Changing a nanobody against Bacillus thuringiensis ClpP

The target, Clp protease ClpP from Bacillus thuringiensis: MTVKIDVKGPIISNDEAWIYDWFEMDATSPGKITKQLDNANSEDLIVSINSPGGYVDEGSEIYTALKNYSGHVEVQIVGLAASAASVIAMAGDKVRNCINQ

The starting nanobody, numbered sequentially along its chain: DVQLVESGGGLVQPGGSLRLSCAASESYIIGRDMAWYRQGPGEQRELVAVIFFGGTTKYADSVKGRFTISRDNAKNMVYLLMSNLRPEDTAVYYCNRVSAEPWGQGTQVTVSS

This is the structural model for those sequences.
């Protein structure tokens, strides 16, 4: 069984997540990712990325969380993976660029 | 240490306008989501407006259509243009990141006849 995780919108700190949620804007924080990983029960992951990037330290934290995940991680770039998001993409055991299919 | 300096407050009549300014060290404002907050007498500090890093702006319902948040990256400044001011807008106004300390001293806005 495969669990899908989205990395969409800017890469932000955990402290900023509430205001993006308040205004219903896409964003990705380390806490959001680790919560999803905790619920994934070592199942295989598809991580879909469409993000312009953001904070480098938070991007590195997400990279590390994905790299330490016990199941297989496939990263699918389904739009943009720039800046910190490109670092996150490198955590995949397999990375696919799905922009041109 | 971060220094946050709010300015531009004052006494103004109802219906008047003011432009608040916020300055801080380059590393504190540039590349960050920034917000204006206000605290009225005996009240808790409340969010007024946000300017996100990408340029999107959002406002509390109580000020929507009357207030405009903006930034000038060349000057490392964040502004709040307040129009059609009402007595209930009387407060100390603070600028900061979305969820950080420290706070500046703020700038007092008083709307009264």
């Amino acid at each position: 069984m495969t669990v899908k995780i989205d990395v969409k919108g800017p890469i932000i700190s955990n402290d900023e997540a509430w205001i993006y949620d308040w205004f219903e804007m896409d964003a990705t924080s380390p806490g959001k990712i680790t919560k999803q990983l905790d619920n994934a029960n070592s199942e295989d992951l598809i991580v879909s990325i469409n993000s312009p990037g953001g904070y480098v330290d938070e991007g590195s934290e997400i990279y590390t969380a994905l790299k330490n995940y016990s199941g297989h991680v496939e990263v699918q770039i389904v739009g943009l993976a720039a800046s910190a998001a490109s670092v996150i993409a490198m955590a995949g055991d397999k990375v696919r660029n799905c922009i041109n299919q | 240490d971060v220094q946050l300096v709010e300015s531009g407050g004052g006494l103004v009549q109802p219906g008047g306008s003011l432009r608040l300014s916020c300055a801080a060290s380059e590393s504190y404002i540039i590349g960050r989501d920034m917000a204006w907050y206000r605290q009225g007498p005996g009240e808790q500090r409340e969010l007024v407006a946000v300017i996100f890093f990408g340029g999107t702006t959002k406002y509390a319902d109580s000020v929507k259509g009357r207030f405009t948040i903006s930034r000038d990256n060349a000057k490392n400044m964040v502004y709040l243009l307040m129009s059609n001011l009402r007595p209930e807008d009387t407060a100390v106004y603070y600028c900061n990141r979305v969820s950080a300390e420290p706070w500046g001293q703020g700038t007092q806005v008083t709307v009264s006849s």

All structures and outcomes here are computed rather than measured, with a model's score for the interface standing in for binding.

1. What happens when the nanobody changes arginine 32 to serine in CDR1 and serine 99 to glycine in CDR3? Prediction: the design ranks about the same, so the starting sequence remains the working design. Position 32 gives up its hydrogen bond and packing with target Tyr55, and position 99 loses its hydrogen bond to the backbone of target Asp15. Binder Val98 gains contact with target Glu16. Either the lost bonds contribute little here, or other effects offset them.

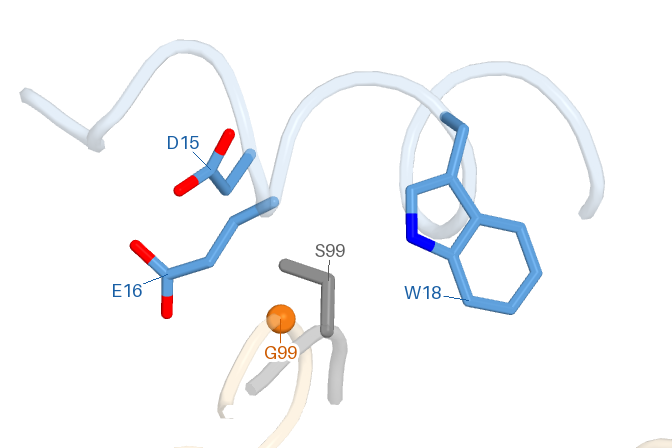
Serine 99 to glycine beside target Asp15, Glu16 and Trp18, with the old side chain gray, the new one orange and the target's residues blue. The close-ups each come from a single predicted structure, whose polar contacts are dashed; the description keeps to bonds found in a majority of the models.

2. What about phenylalanine 52 to tryptophan and lysine 58 to aspartate, both in CDR2? Prediction: this design ranks far lower, and the model cannot place it reliably. Binder Phe52 had rested against target Ile19, Tyr20, Phe23 and Met25, and binder Lys58 against the last two. A larger ring may crowd this hydrophobic patch, while a short, charged aspartate is a poor substitute for lysine's long carbon chain.

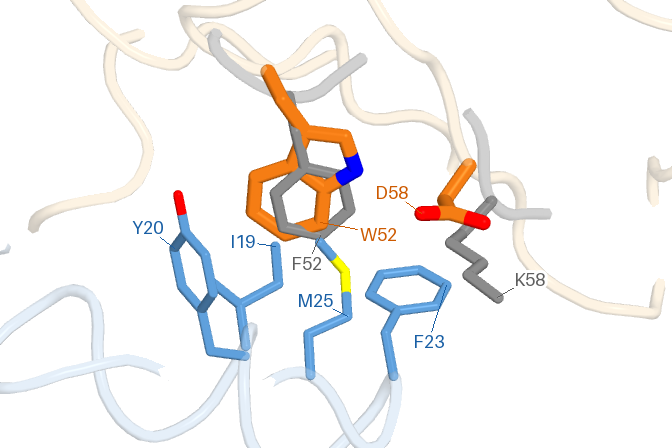
Phenylalanine 52 to tryptophan and lysine 58 to aspartate, with target Ile19, Tyr20, Phe23 and Met25.

3. How does CDR1 respond to glycine 31 to lysine and aspartate 33 to asparagine? Prediction: the effect is positive, and both changes enter the working design. Binder Asp33 hydrogen-bonded to target Tyr20 but sat near the like charge of target Glu16. Neutral Asn33 bonds to both. Position 31 only grazes target Tyr55 before and after, and binder Arg32 loses its bond to that tyrosine. Relief of charge repulsion is the likeliest explanation, though the pair is not separated.

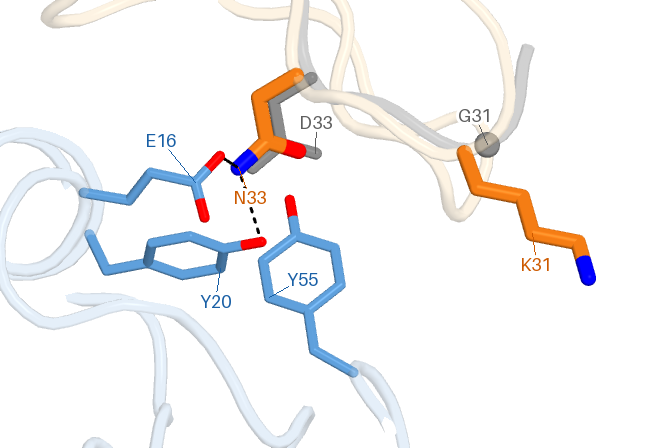
Aspartate 33 to asparagine and glycine 31 to lysine, with target Glu16, Tyr20 and Tyr55.

4. What follows from valine 50 to leucine and phenylalanine 53 to tyrosine in CDR2? Prediction: the design is far inferior by the score, with no dependable pose. Binder Val50 had touched target Ile19 and Phe23, and binder Phe53 lay against target Tyr55. Both replacements are chemically conservative but larger, so one or both sites may have little spare room.

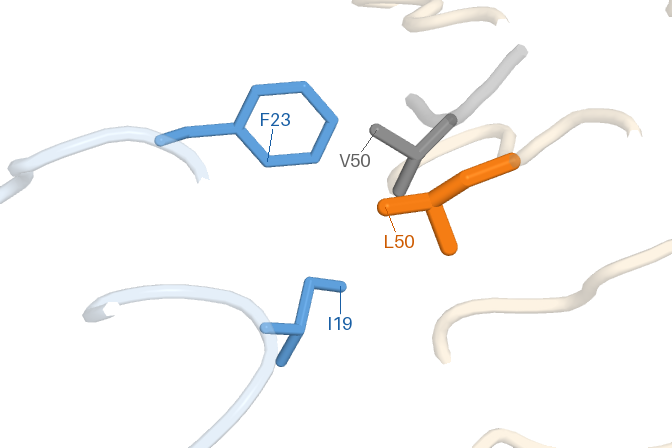
Valine 50 to leucine, with target Ile19 and Phe23.

5. Suppose the changes are phenylalanine 52 to tyrosine and phenylalanine 53 to isoleucine? Prediction: the design ranks lower. Binder Tyr52 retains the contacts with target Ile19, Tyr20 and Met25 and adds a hydrogen bond to the Ile19 backbone. Binder Ile53, however, hardly reaches target Tyr55. Losing ring-to-ring contact may be the cost, and an extra hydrogen bond need not be a net gain, since the hydroxyl must first shed water.

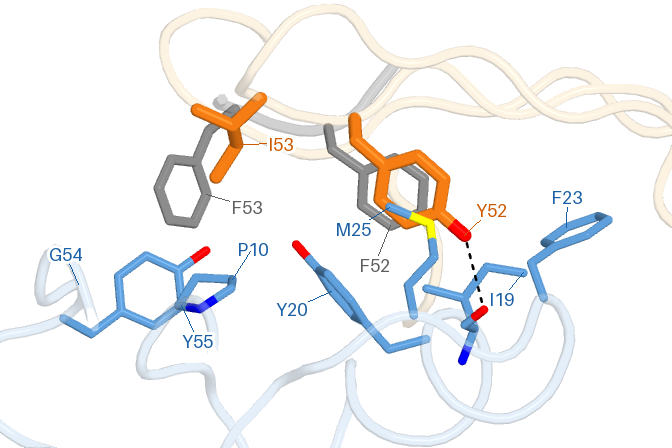
Phenylalanine 52 to tyrosine and phenylalanine 53 to isoleucine, with target residues including Ile19, Tyr20, Met25 and Tyr55.

6. What do phenylalanine 52 to isoleucine and, in CDR3, valine 98 to alanine do? Prediction: the effect is strongly negative. Binder Ile52 touches target Phe23 and Met25 but leaves Ile19 and Tyr20, and binder Ala98 only skims target Trp18 and Ile19, where valine had packed. The pose shifts: binder Leu47 trades target Phe23 for Trp18 and Trp22, and binder Lys58 leaves target Met25. The larger side chains probably helped seat the nanobody on this helix.

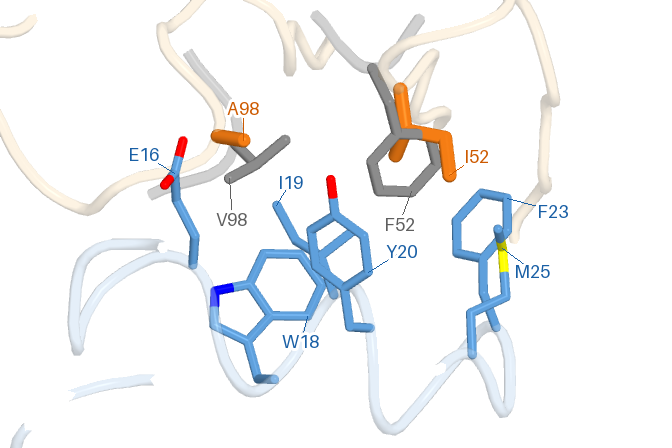
Phenylalanine 52 to isoleucine and valine 98 to alanine, with target residues including Trp18, Ile19, Tyr20, Phe23 and Met25.

7. How does the nanobody fare with arginine 32 to glutamine and valine 50 to methionine? Prediction: it ranks far lower, and its placement is uncertain. Binder Arg32 was only brushing target Tyr55, whereas binder Val50 sat against target Ile19 and Phe23. As with leucine, a longer side chain at 50 may not fit, although the glutamine could also contribute.

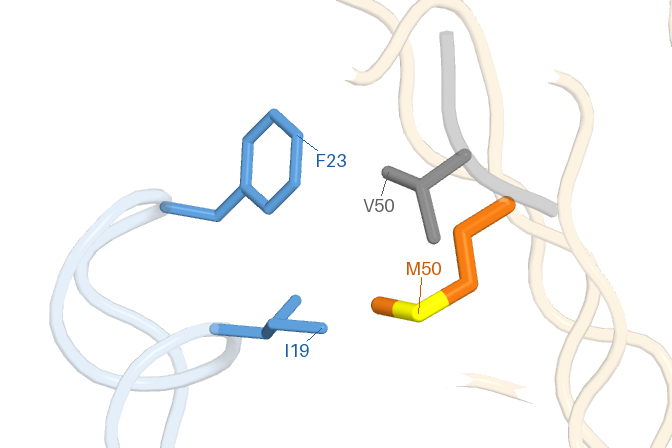
Valine 50 to methionine, with target Ile19 and Phe23.

8. What is the effect of phenylalanine 53 to tryptophan with serine 99 to arginine? Prediction: it is negative. Despite its size, binder Trp53 has no lasting contact with the target, so the packing against target Tyr55 is gone. Binder Arg99 keeps contact with target Asp15 and reaches Trp18, but no salt bridge appears. Binder Val50 also loses target Phe23. The lost aromatic contacts may outweigh what arginine adds.

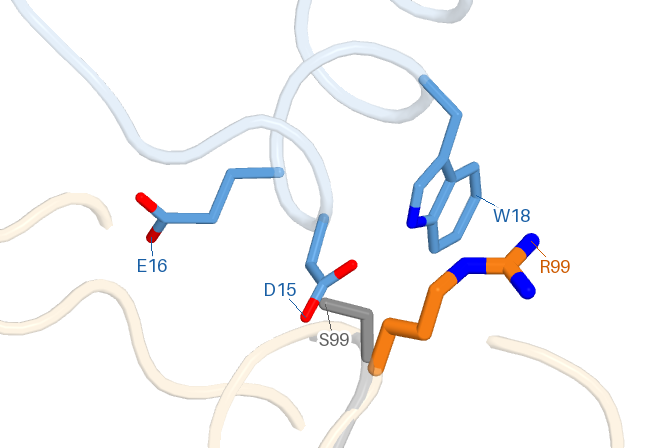
Serine 99 to arginine, with target Asp15, Glu16 and Trp18.

9. What comes of threonine 56 to serine and threonine 57 to leucine in CDR2? Prediction: the design is superior by the score and becomes the working design. Binder Ser56 makes less contact with target Met25 than threonine did, and position 57 has no consistent target contact in either form. The contacts do not explain this gain.

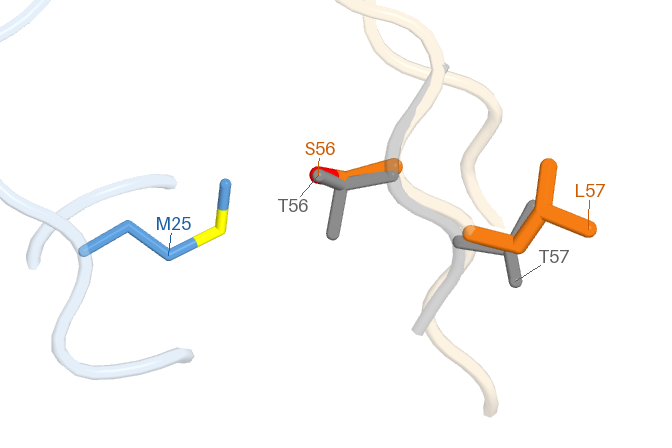
Threonine 56 to serine and threonine 57 to leucine, with target Met25.

10. Where do asparagine 33 to aspartate and phenylalanine 52 to arginine leave the design? Prediction: it ranks far lower, without a trustworthy pose. Binder Asn33 had hydrogen-bonded to target Glu16 and Tyr20, and binder Phe52 covered target Ile19, Tyr20 and Met25. Aspartate presumably restores the repulsion, but the starting design docked with it, which casts more suspicion on arginine's charge in the hydrophobic patch.

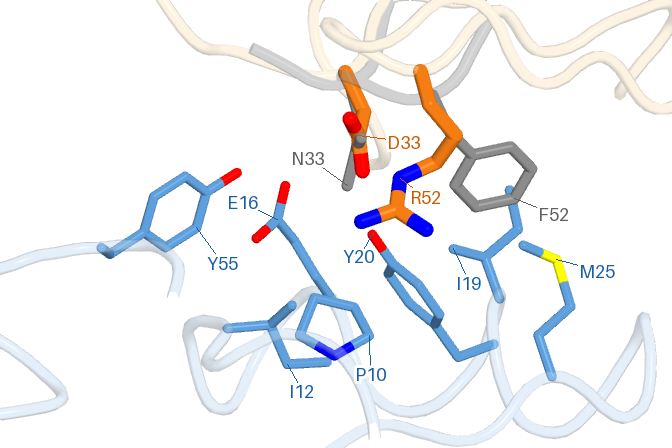
Phenylalanine 52 to arginine and asparagine 33 to aspartate, laid onto the earlier design's pose, with target residues including Glu16, Ile19, Tyr20 and Met25.

11. How does CDR3 respond to valine 98 to methionine and serine 99 to phenylalanine? Prediction: the effect is strongly negative, and the model settles on no convincing complex. Binder Val98 had nestled against target Glu16, Trp18 and Ile19, with binder Ser99 beside target Asp15. The added bulk may obstruct this close approach, and a phenyl ring offers little to an aspartate.

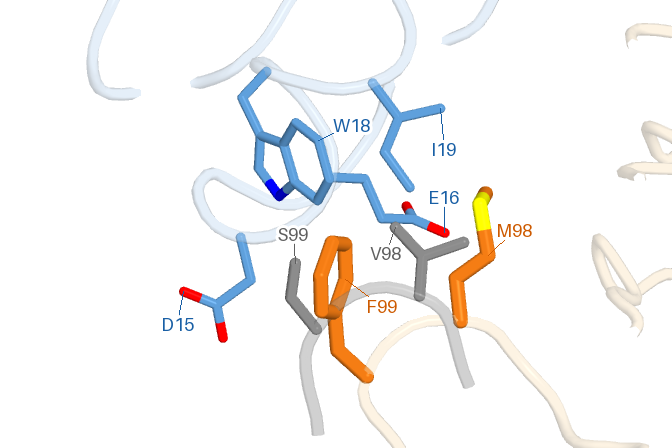
Valine 98 to methionine and serine 99 to phenylalanine, with target Asp15, Glu16, Trp18 and Ile19.

12. What if the changes are arginine 32 to asparagine and phenylalanine 53 to leucine? Prediction: the design is far inferior by the score. In the working design, binder Phe53 spans target Pro10, Ile12 and Tyr55, but leucine keeps only a glancing contact with Tyr55. Binder Asn32 loses arginine's faint contact with that tyrosine. The larger loss of contact is at 53, suggesting that hydrophobicity alone cannot replace the flat ring.

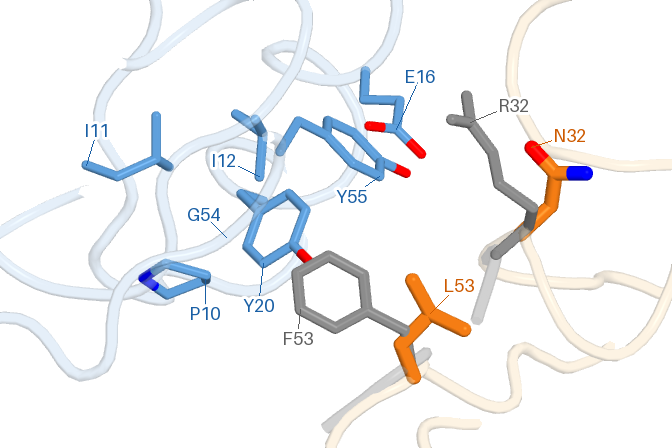
Phenylalanine 53 to leucine and arginine 32 to asparagine, with target residues including Pro10, Ile12 and Tyr55.

13. What do valine 50 to isoleucine and tyrosine 59 to lysine bring to CDR2? Prediction: the design ranks lower. Binder Ile50 still meets target Ile19 and Phe23, and position 59 remains at the fringe of that phenylalanine. Yet binder Phe52 loses target Ile19. One extra carbon at 50 may displace the nearby ring, though an effect of Lys59 cannot be excluded.

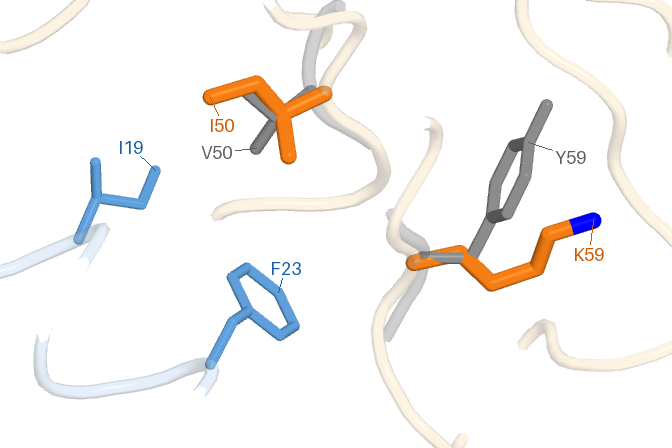
Valine 50 to isoleucine and tyrosine 59 to lysine, with target Ile19 and Phe23.

14. How do arginine 32 to glutamine and phenylalanine 52 to leucine fare together? Prediction: their effect is strongly negative, leaving the pose unresolved. Binder Arg32 had only marginal contact with target Tyr55, while binder Phe52 bridged target Ile19, Tyr20 and Met25. Leucine may be too small to cover all three. Glutamine 32 also appeared in design 7, however, so it remains a suspect.

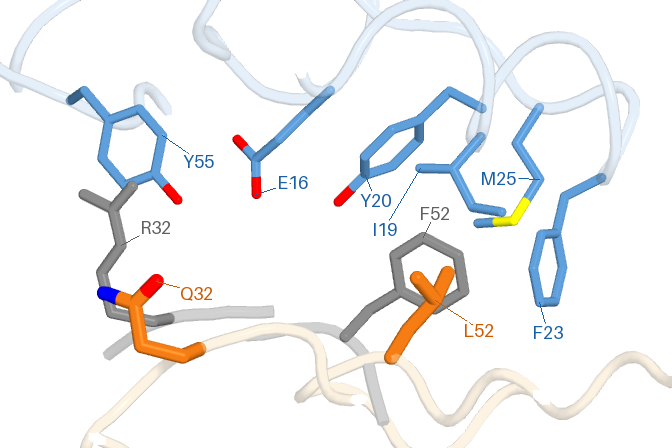
Phenylalanine 52 to leucine and arginine 32 to glutamine, with target residues including Ile19, Tyr20, Met25 and Tyr55.

15. What results from asparagine 33 to threonine with phenylalanine 52 to tyrosine? Prediction: the design ranks far lower. Binder Tyr52 makes the same contacts as in design 5, including the bond to the backbone of target Ile19. Binder Thr33 loses both of asparagine's hydrogen bonds, to target Glu16 and Tyr20. This suggests that position 33 needs the amide's reach and geometry as well as its neutrality.

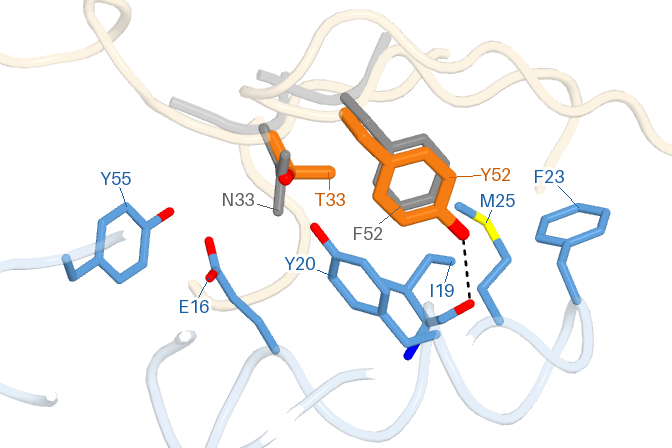
Phenylalanine 52 to tyrosine and asparagine 33 to threonine, with target residues including Glu16, Ile19, Tyr20 and Met25.

16. What happens with lysine 31 to glycine and valine 50 to proline? Prediction: the design ranks higher, and both changes are carried forward. Position 31, back to its starting residue, still only grazes target Tyr55. Binder Pro50 touches target Ile19 and Phe23, just as valine did. Its compact ring might fit more comfortably or stiffen the start of CDR2, but these unchanged contacts do not reveal the cause.

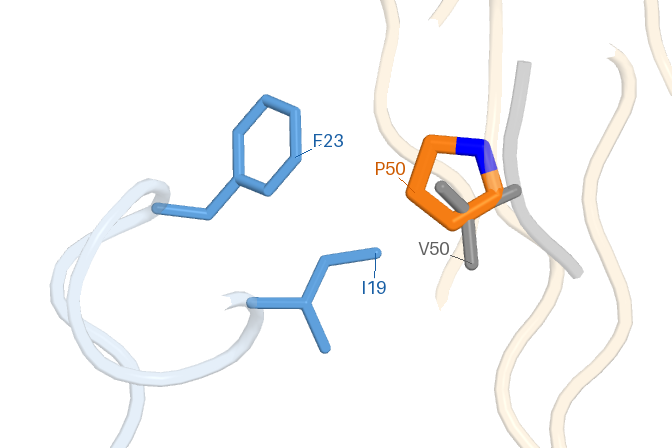
Valine 50 to proline, with target Ile19 and Phe23.

17. And phenylalanine 52 to arginine combined with serine 99 to alanine? Prediction: the design is far inferior by the score and cannot be docked with confidence. In the working design, binder Ser99 hydrogen-bonds to target Trp18 and the backbone of Asp15, and alanine has no hydroxyl to offer. Arginine again puts a charge where a ring lay against target Ile19, Tyr20 and Met25, echoing design 10.

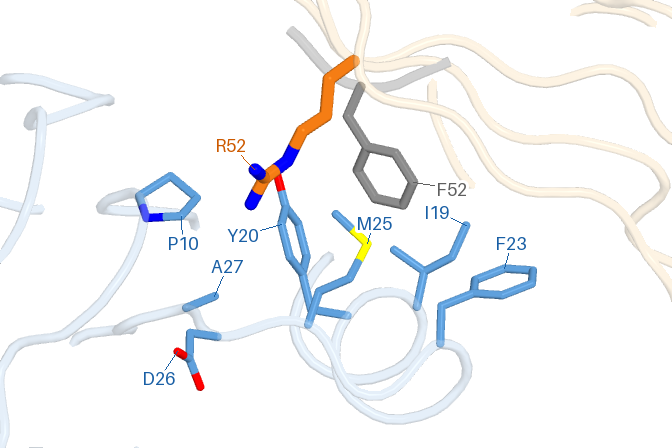
Phenylalanine 52 to arginine, laid onto the earlier design's pose, with target residues including Ile19, Tyr20, Phe23 and Met25.

18. What is the outcome of proline 50 to serine and serine 99 to asparagine? Prediction: the effect is negative, so the working design stands. Binder Ser50 scarcely contacts target Ile19 and Phe23, although binder Phe52 picks up the latter. Binder Asn99 loses serine's hydrogen bonds to target Asp15 and Trp18. Smallness alone seems insufficient at 50, and polarity alone at 99, though either change could carry the loss.

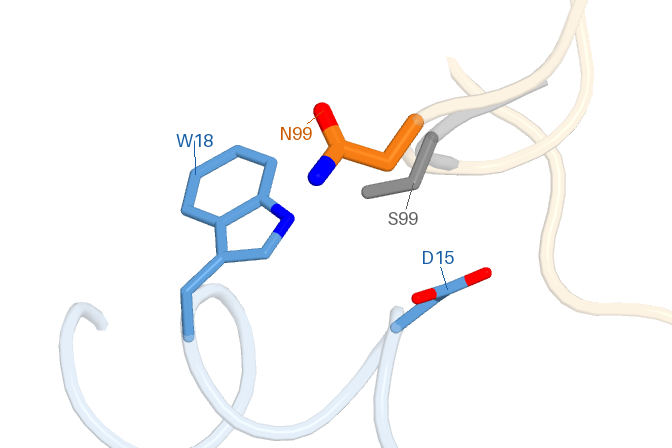
Serine 99 to asparagine, with target Asp15 and Trp18.

The best overall is design 16, which ranks far higher than the start and has a confidently predicted interface. It carries aspartate 33 to asparagine, valine 50 to proline, threonine 56 to serine and threonine 57 to leucine.

Its sequence: DVQLVESGGGLVQPGGSLRLSCAASESYIIGRNMAWYRQGPGEQRELVAPIFFGGSLKYADSVKGRFTISRDNAKNMVYLLMSNLRPEDTAVYYCNRVSAEPWGQGTQVTVSS

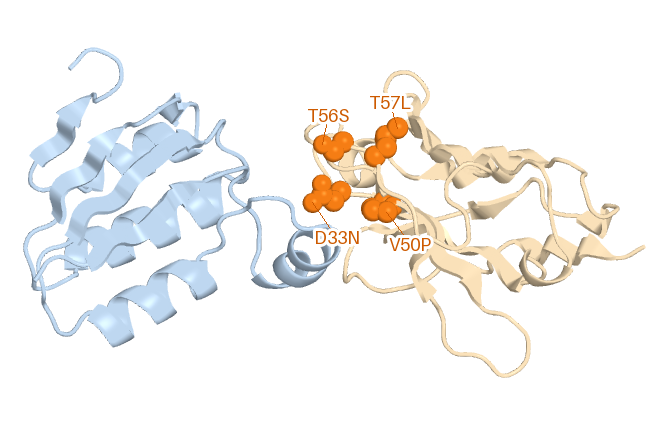
The final complex, with the target pale blue, the binder pale orange and the side chains that differ from the start as orange spheres.

What does this target want from a binder? The predictions favor close-fitting nonpolar cover for target Trp18, Ile19, Tyr20, Trp22, Phe23 and Met25. The nanobody supplies it through framework Leu47, compact Pro50, the ring of Phe52, the long side chain of Lys58 and medium-sized Val98. A second ring, binder Phe53, meets target Pro10, Ile12, Gly54 and Tyr55, with binder Arg32 also against Tyr55. At the acidic end of the helix, the predictions favor neutral hydrogen-bonding groups: binder Asn33 for target Glu16 and Tyr20, and binder Ser99 for target Trp18 and the Asp15 backbone, although glycine at 99 was tolerated early on.

The predictions disfavor a negative charge beside target Glu16, a longer or polar side chain at binder position 50, and a smaller or larger one at 98. Every design that replaces binder Phe52 or Phe53 ranks lower, even with another aromatic residue. Because all changes came in pairs, these preferences are inferences, best supported where they recur with different partners.